Substitutions in a nanobody against a gammaproteobacterial DNA-binding protein

Our target is a DNA-binding protein from Gammaproteobacteria: MSHTINDPAAILASALAHHRDGLDPELIELPESAVFPHLIPAQPSTARKSRVTGTLLGKPTPPFVKRGRSVRYRLKDVLDWLADGDAYGNTAEACLAGGAHGDA

Our starting binder is this nanobody, numbered sequentially: EVQLLESGGGEVQPGGSLRLSCAASGFTGSLIVDSWYRQAPGKQREWVSIIIPTGSTLYAESVKGRFTISRDNAKNTLYLQMSSLRAEDTAVYYCARQDLGGYRNPGGKPSYWGQGTLVTVKP

Modelled complex:
Amino acid sequence: MSHTINDPAAILASALAHHRDGLDPELIELPESAVFPHLIPAQPSTARKSRVTGTLLGKPTPPFVKRGRSVRYRLKDVLDWLADGDAYGNTAEACLAGGAHGDA
Amino acid sequence: EVQLLESGGGEVQPGGSLRLSCAASGFTGSLIVDSWYRQAPGKQREWVSIIIPTGSTLYAESVKGRFTISRDNAKNTLYLQMSSLRAEDTAVYYCARQDLGGYRNPGGKPSYWGQGTLVTVKP
Repeated sequence: MSHTINDPAAILASALAHHRDGLDPELIELPESAVFPHLIPAQPSTARKSRVTGTLLGKPTPPFVKRGRSVRYRLKDVLDWLADGDAYGNTAEACLAGGAHGDA
Repeated sequence: EVQLLESGGGEVQPGGSLRLSCAASGFTGSLIVDSWYRQAPGKQREWVSIIIPTGSTLYAESVKGRFTISRDNAKNTLYLQMSSLRAEDTAVYYCARQDLGGYRNPGGKPSYWGQGTLVTVKP
């Protein structure tokens, strides 16, 4: 399934629908572009740096899976990362912190 | 108990606008995804738009640039502003709310749906 389902928005929408329908989030894998900046308020460049440094927005980076040259994140690991620490209370504040760091 | 109640549907001419509302009550979750879906007669339900906890908004390609999702947290209300409406937008529109953290709570439901509101764009 390679040609018509590469839109990050459609991929994320499908993943959330599967989770809504009861699929275990451990079984749902997302590409980097579906996770960042939508679920985790950081730019893709910040996500890439975090995989080298091991740190994302002041916390250990969520686990990731390599599939060839692709990086995938399990939805469960993303949700667990979000639950560890501050919740989304001020998206603009979180984005500014991440964006200022990731612009280099 | 979580309840979702849509309103604002009706008949409209092509090129017209409508604003749908979805009043939510009984929610206690922290990672809330709100969305609009629609189902035309004889078709499967399809996603229209999603707003996620970061504030990011997602749109199906067929509605991008014409529809705007928004959320008023003070009123606990989700909106869908629809403009440049076309005949193919005729459908029953549903709001849905998903608590992404809810899979961890015993007895909690992962998501909830409204009853739907009909939008008819006259041919």

Every structure here is predicted, and every statement about binding comes from those predictions, with nothing measured.

1. We begin with Gly101 to Ser in the binder's CDR3, where the glycine has no steady contact with the target. Predicted verdict: neutral. Serine finds no partner either, and the starting binder remains our template, the best design so far.

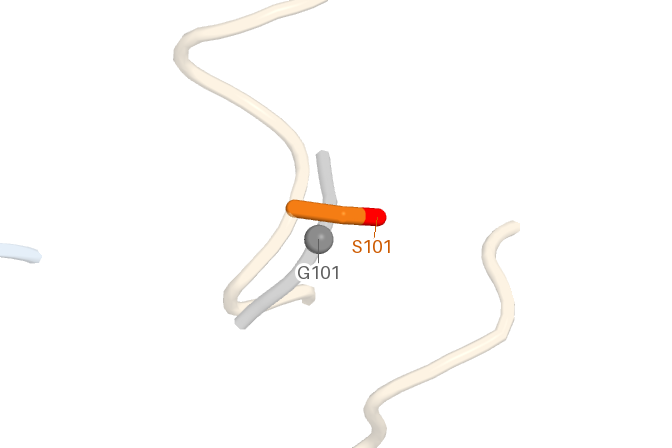
Gly101 to Ser, old residue gray and new orange; target residues, blue in close-ups, are too distant to appear. Each close-up shows one of several predicted models, with close polar atoms joined by dashes; some don't hold up in repeat predictions, and the text doesn't count them.

2. Next we pair Thr54 to Asn with Leu100 to Phe. Thr54, in CDR2, hydrogen-bonds to the target's His38 backbone and touches His38, Leu39 and Pro41; Leu100, in CDR3, meets target Leu79. If edited this way, the binder is expected to bind far less strongly. No reliable pose emerges, and we cannot separate the two effects.

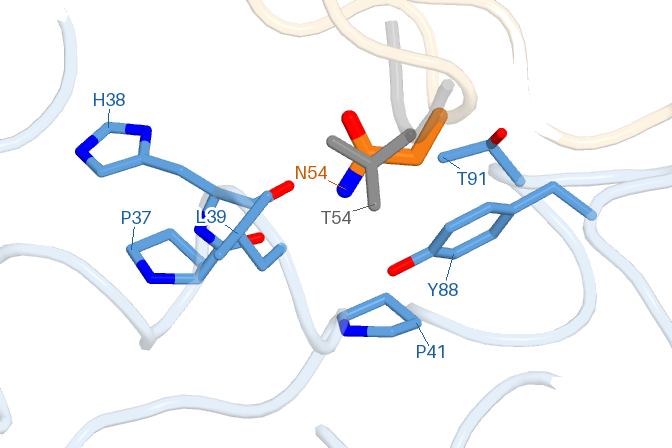
Thr54 to Asn, laid onto the template's pose, near target His38, Leu39 and Pro41.

3. Consider Ser56 to Trp in CDR2, where serine rests against target His38. It would seem that this leaves predicted affinity lower. Tryptophan still reaches only His38, so its bulk may be awkward here.

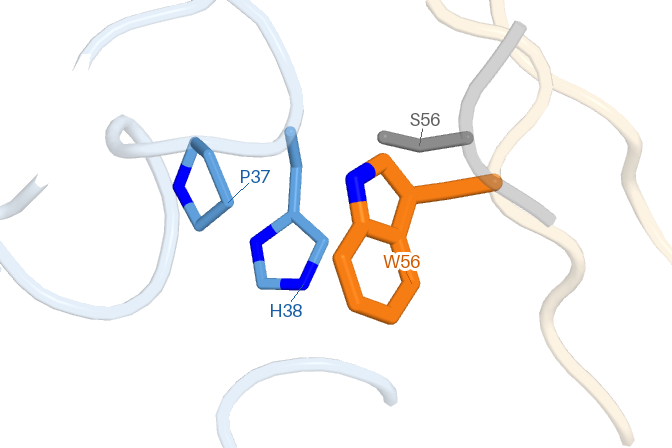
Ser56 to Trp, beside target Pro37 and His38.

4. Thr54 to Asn returns, with Arg104 to His in CDR3. The threonine holds the target's His38 loop, and the arginine forms a salt bridge with target Asp80. Per the model, binding moves downward. Asn54 only grazes target Pro37 and His38. His104 hydrogen-bonds to target Asp80 and the Leu79 backbone, but the salt bridge disappears, as does binder Tyr103's hydrogen bond to Asp80. Either substitution could be responsible.

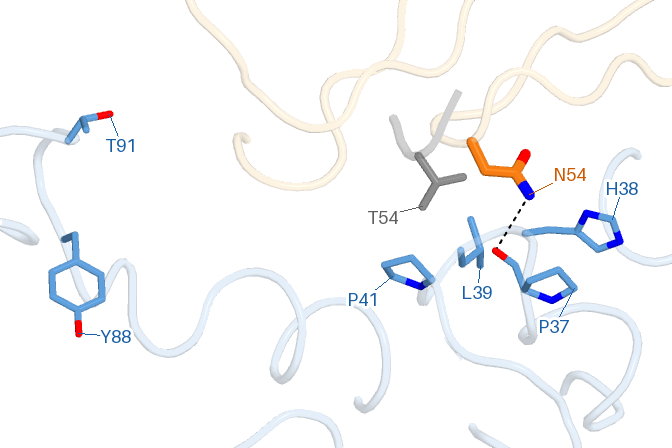
Thr54 to Asn, with target Pro37, His38, Leu39 and Pro41.

5. Against that same target loop, we try Thr54 to His alone. Computed verdict: neutral. Histidine keeps the His38 backbone hydrogen bond and the Pro41 contact, suggesting that these matter more than threonine's other contacts.

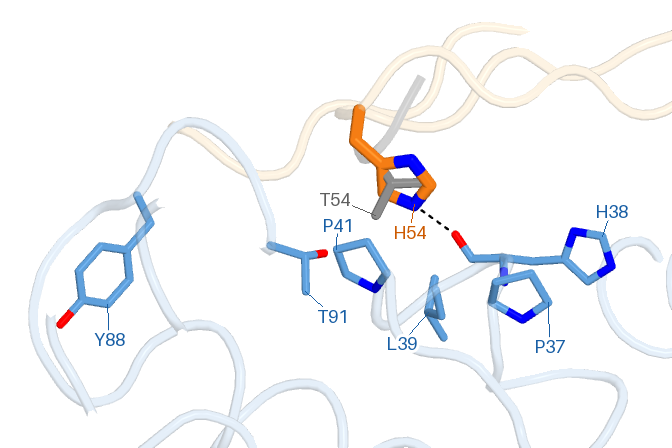
Thr54 to His, with target His38, Leu39 and Pro41.

6. Now Leu100 to Tyr changes the side chain lying against target Leu79. If we make this substitution, predicted binding is far weaker. The binder has no dependable placement, as in the design containing Phe100, so this site probably has little room for an aromatic ring.

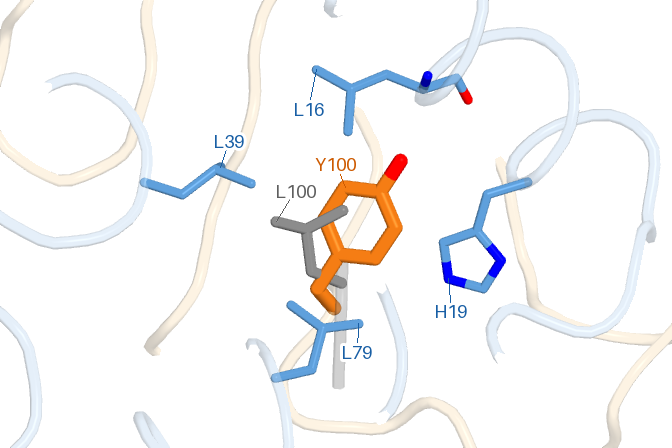
Leu100 to Tyr, laid onto the template's pose, near target Leu16, His19 and Leu79.

7. Gln98 to Trp replaces a CDR3 residue that hydrogen-bonds to the target's Leu16 backbone and Arg20. This would seem to leave modelled affinity much lower. The complex cannot be placed with confidence; plausibly, the large rigid ring does not fit against this helix.

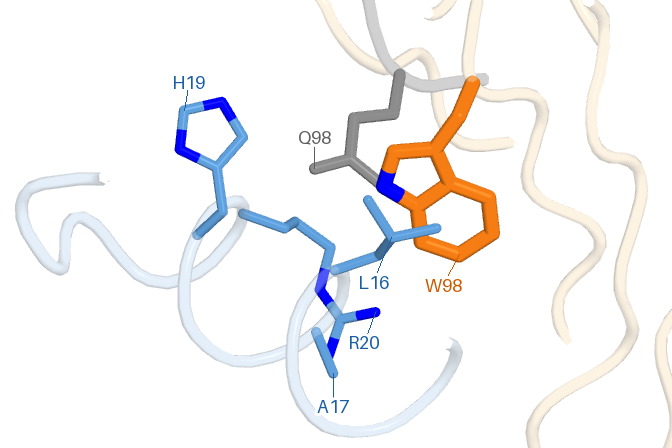
Gln98 to Trp, with target Leu16, His19 and Arg20.

8. Take Leu58 to Asp in CDR2, where leucine nestles against target Ala9, Leu12 and His38. Per the model, binding moves sharply downward. No convincing pose remains, likely because burying a charge against a largely nonpolar patch is costly.

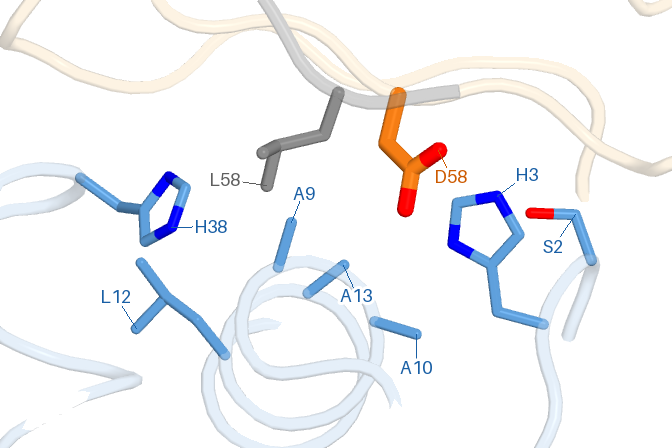
Leu58 to Asp, with target Ala9, Leu12 and His38.

9. Ile52 to Leu alters a CDR2 residue touching target His38 and Leu39. Predicted verdict: a gain, and this becomes the template. Leucine keeps His38 and trades Leu39 for target Leu12. Moving the side chain's branch point outward may improve its fit against the helix.

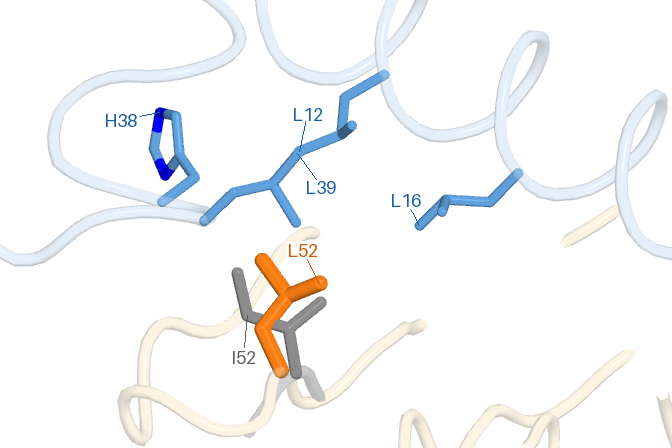
Ile52 to Leu, with target Leu12, His38 and Leu39.

10. In CDR1, Leu31 to Asn replaces a side chain that leans on target Leu82. If so edited, the binder is predicted to hold less strongly. Asparagine scarcely reaches Leu82, so a useful hydrophobic contact appears lost.

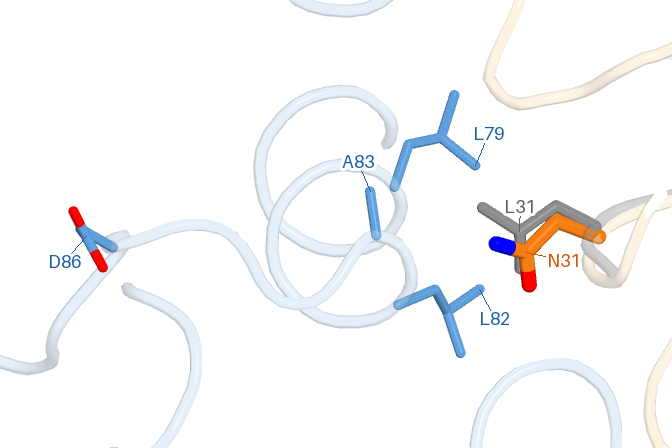
Leu31 to Asn, with target Leu79, Leu82 and Ala83.

11. Next door, Ser30 to Ala changes a residue with no lasting target contact. It would seem that computed affinity stays where it was. Alanine makes none either, and we keep the template.

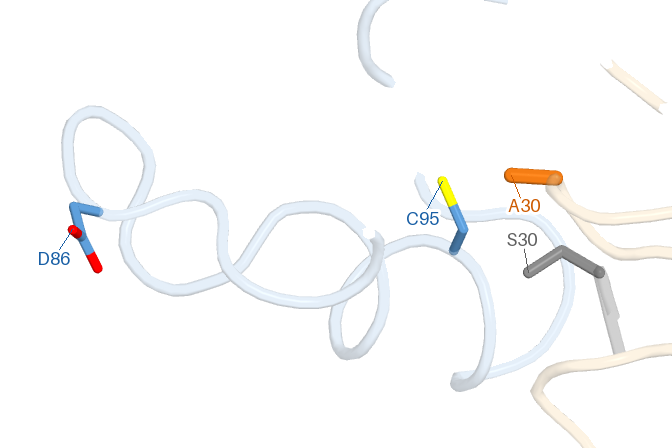
Ser30 to Ala, with target Asp86 and Cys95.

12. We turn to Leu58 to Phe; in this template, the leucine touches target Ala9 and Leu12. Per the model, binding moves far downward. Phenylalanine keeps both partners and adds target His38, so the contacts do not explain the drop. Together with the aspartate result, it suggests that both shape and hydrophobicity matter here.

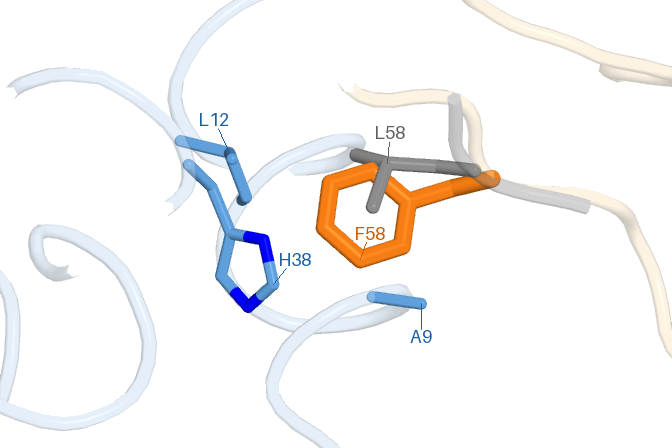
Leu58 to Phe, with target Ala9, Leu12 and His38.

13. Gly102 to Asn and Pro110 to Asn come together in CDR3. The glycine has no steady partner, and the proline just brushes target Arg20. Modelled verdict: a gain, and both join the template. Asn102 stays free and Asn110 only grazes target His19, while binder Trp47 gains contact with target Ala9, and binder Tyr103 with target Asp80. The loop may settle differently, but neither substitution can take sole credit.

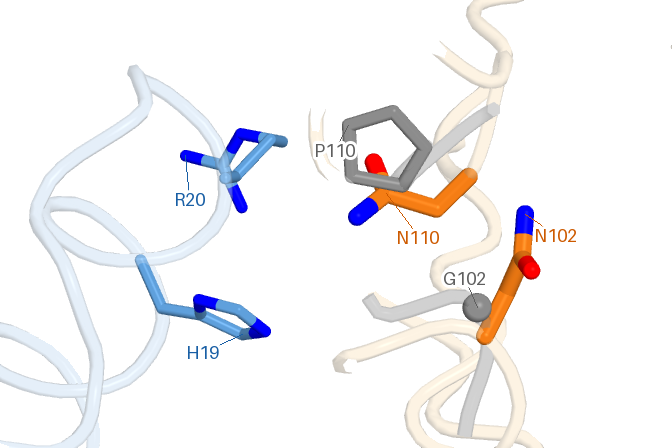
Gly102 to Asn and Pro110 to Asn, with target His19 and Arg20.

14. Pro53 to Phe changes a CDR2 residue that makes no consistent target contact. If we edit it this way, the binder is expected to bind more strongly, and this becomes the template. The ring reaches target Leu39 and Leu82, although binder Leu52 releases target His38. Bridging these leucines, one in a loop and one in a helix, probably buries more hydrophobic surface.

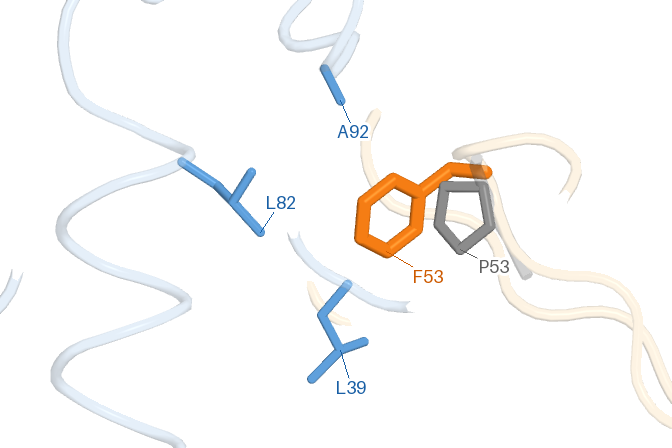
Pro53 to Phe, with target Leu39, Leu82 and Ala92.

15. Now we combine Ser56 to Gln with Asn110 to Trp. Here the serine hydrogen-bonds to target His38, and the asparagine skims target His19 and Arg20. The pair would seem to leave predicted affinity far lower. Gln56 touches target Pro37 and His38 without that hydrogen bond, Trp110 lies against His19, and binder Leu52 loses target Leu12. Either larger side chain might be shifting the fit.

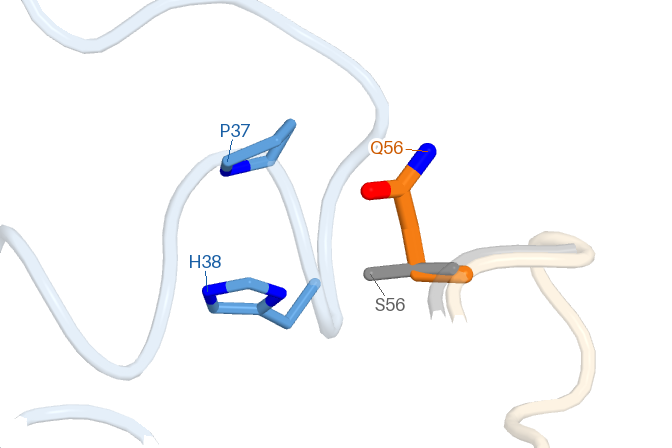
Ser56 to Gln, beside target Pro37 and His38.

16. Gln98 to Leu revisits the residue bonded to the target's Leu16 backbone and Arg20. Per the model, binding moves neither up nor down, and the template stays. Leucine fits against target Leu16, His19 and Arg20, and Arg20 exchanges a hydrogen bond with binder Tyr37 for one with binder Ser111. Nonpolar contact apparently can replace glutamine's bonds, provided the side chain is modest in size.

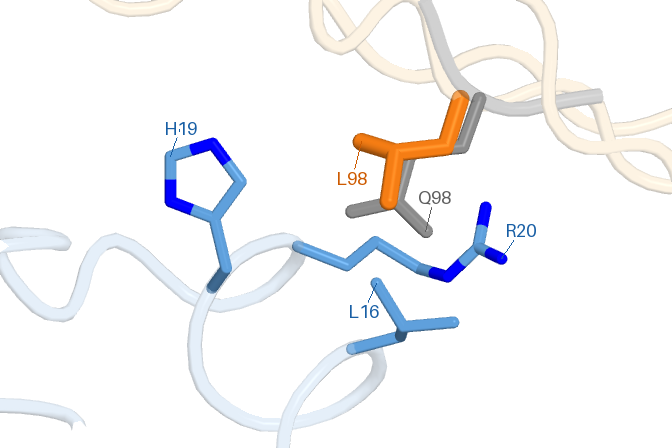
Gln98 to Leu, with target Leu16, His19 and Arg20.

17. Phe53 to Pro comes with Asn110 to Thr. The phenylalanine spans target Leu39 and Leu82; the asparagine lightly brushes target His19 and Arg20. Predicted verdict: a loss. Neither new residue holds a target contact. The missing ring is the likelier cause, though this design does not isolate it.

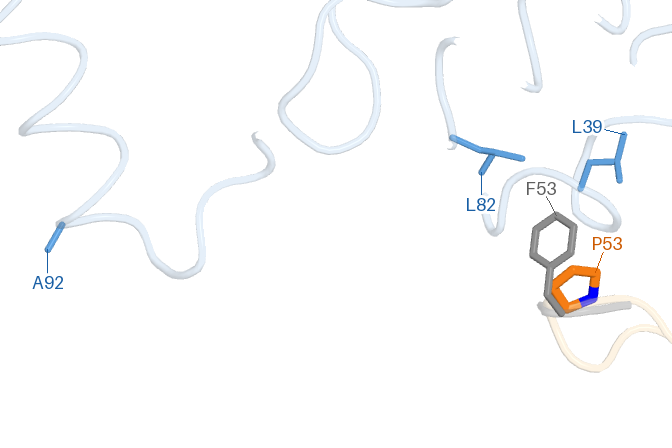
Phe53 to Pro, with target Leu39, Leu82 and Ala92.

18. Phe53 to Thr, alone, changes the residue between those same target leucines. If we make this substitution, computed binding is far weaker. Threonine reaches neither, and binder Leu52 loses target Leu12, supporting the idea that the ring anchors this region.

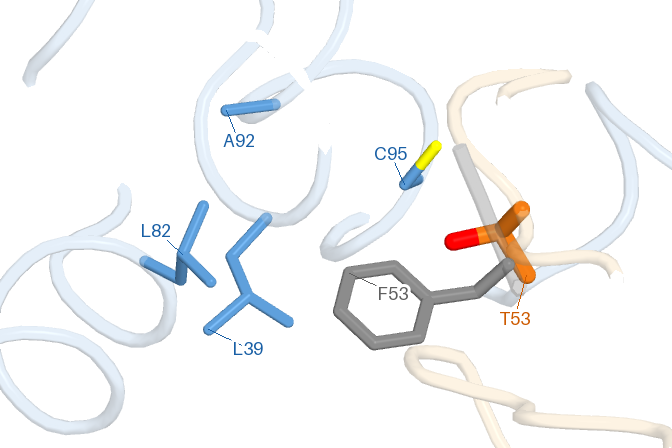
Phe53 to Thr, with target Leu39, Leu82 and Ala92.

19. Phe53 to Pro is now paired with Ser111 to Gly in CDR3. The ring sits on target Leu39 and Leu82, the serine against target Arg20. It would seem that predicted affinity ends up lower. Proline has no steady partner, glycine hardly meets Arg20, and binder Gln98 loses its hydrogen bond to that arginine. Both substitutions may contribute.

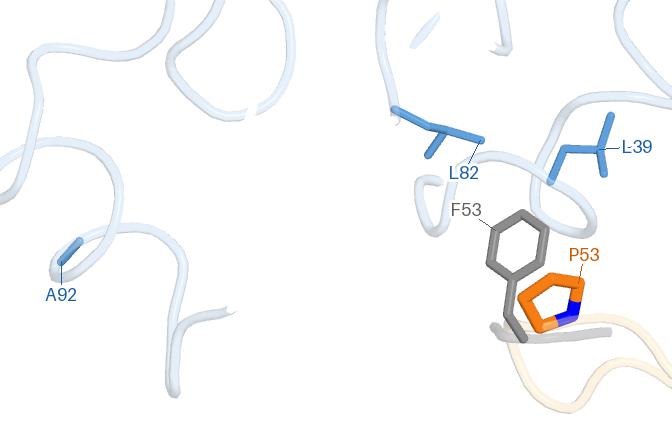
Phe53 to Pro, near target Leu39 and Leu82.

The best overall is design 14, carrying Ile52 to Leu, Pro53 to Phe, Gly102 to Asn and Pro110 to Asn. Its interface is modelled with confidence, and it is predicted to bind far better than the starting nanobody.

Here is its sequence: EVQLLESGGGEVQPGGSLRLSCAASGFTGSLIVDSWYRQAPGKQREWVSIILFTGSTLYAESVKGRFTISRDNAKNTLYLQMSSLRAEDTAVYYCARQDLGNYRNPGGKNSYWGQGTLVTVKP

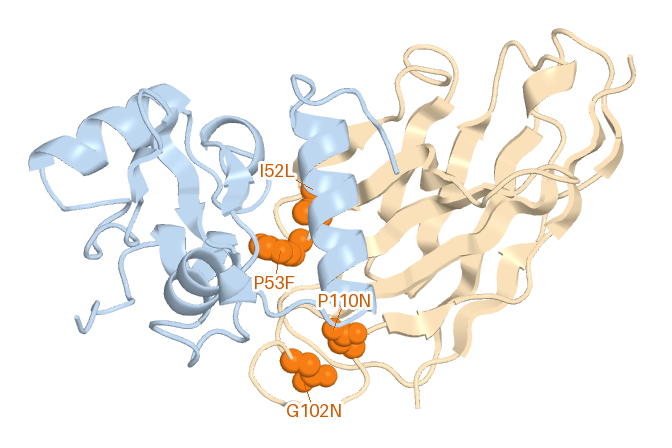
The final complex, with the target pale blue, the binder pale orange and the substituted side chains as orange spheres.

So what does this target want? The predictions favor well-fitted hydrophobic side chains: binder Phe53 across target Leu39 and Leu82, binder Leu52 and Leu58 at target Leu12, binder Leu31 at target Leu82, and binder Leu100 between target Leu16 and Leu79. Framework Trp47 and CDR2 Ile50 also cover target Ala13, though neither is varied here.

Around these, the predictions favor polar partners. At target His38, that means a small serine at binder position 56 and a residue at 54 that bonds to the backbone, either threonine or histidine. Binder Tyr103 engages target Asp80, while binder Tyr37, Ser111 and Trp113 surround target Arg20 together with position 98, where glutamine and leucine serve about equally.

They disfavor aromatic rings at binder positions 58 and 100, tryptophan at 56 or 98, aspartate at 58, asparagine at 31, and giving up the ring at 53. In these models, added bulk pays where it reaches an unused hydrophobic patch, and tends to cost where a smaller side chain already fits.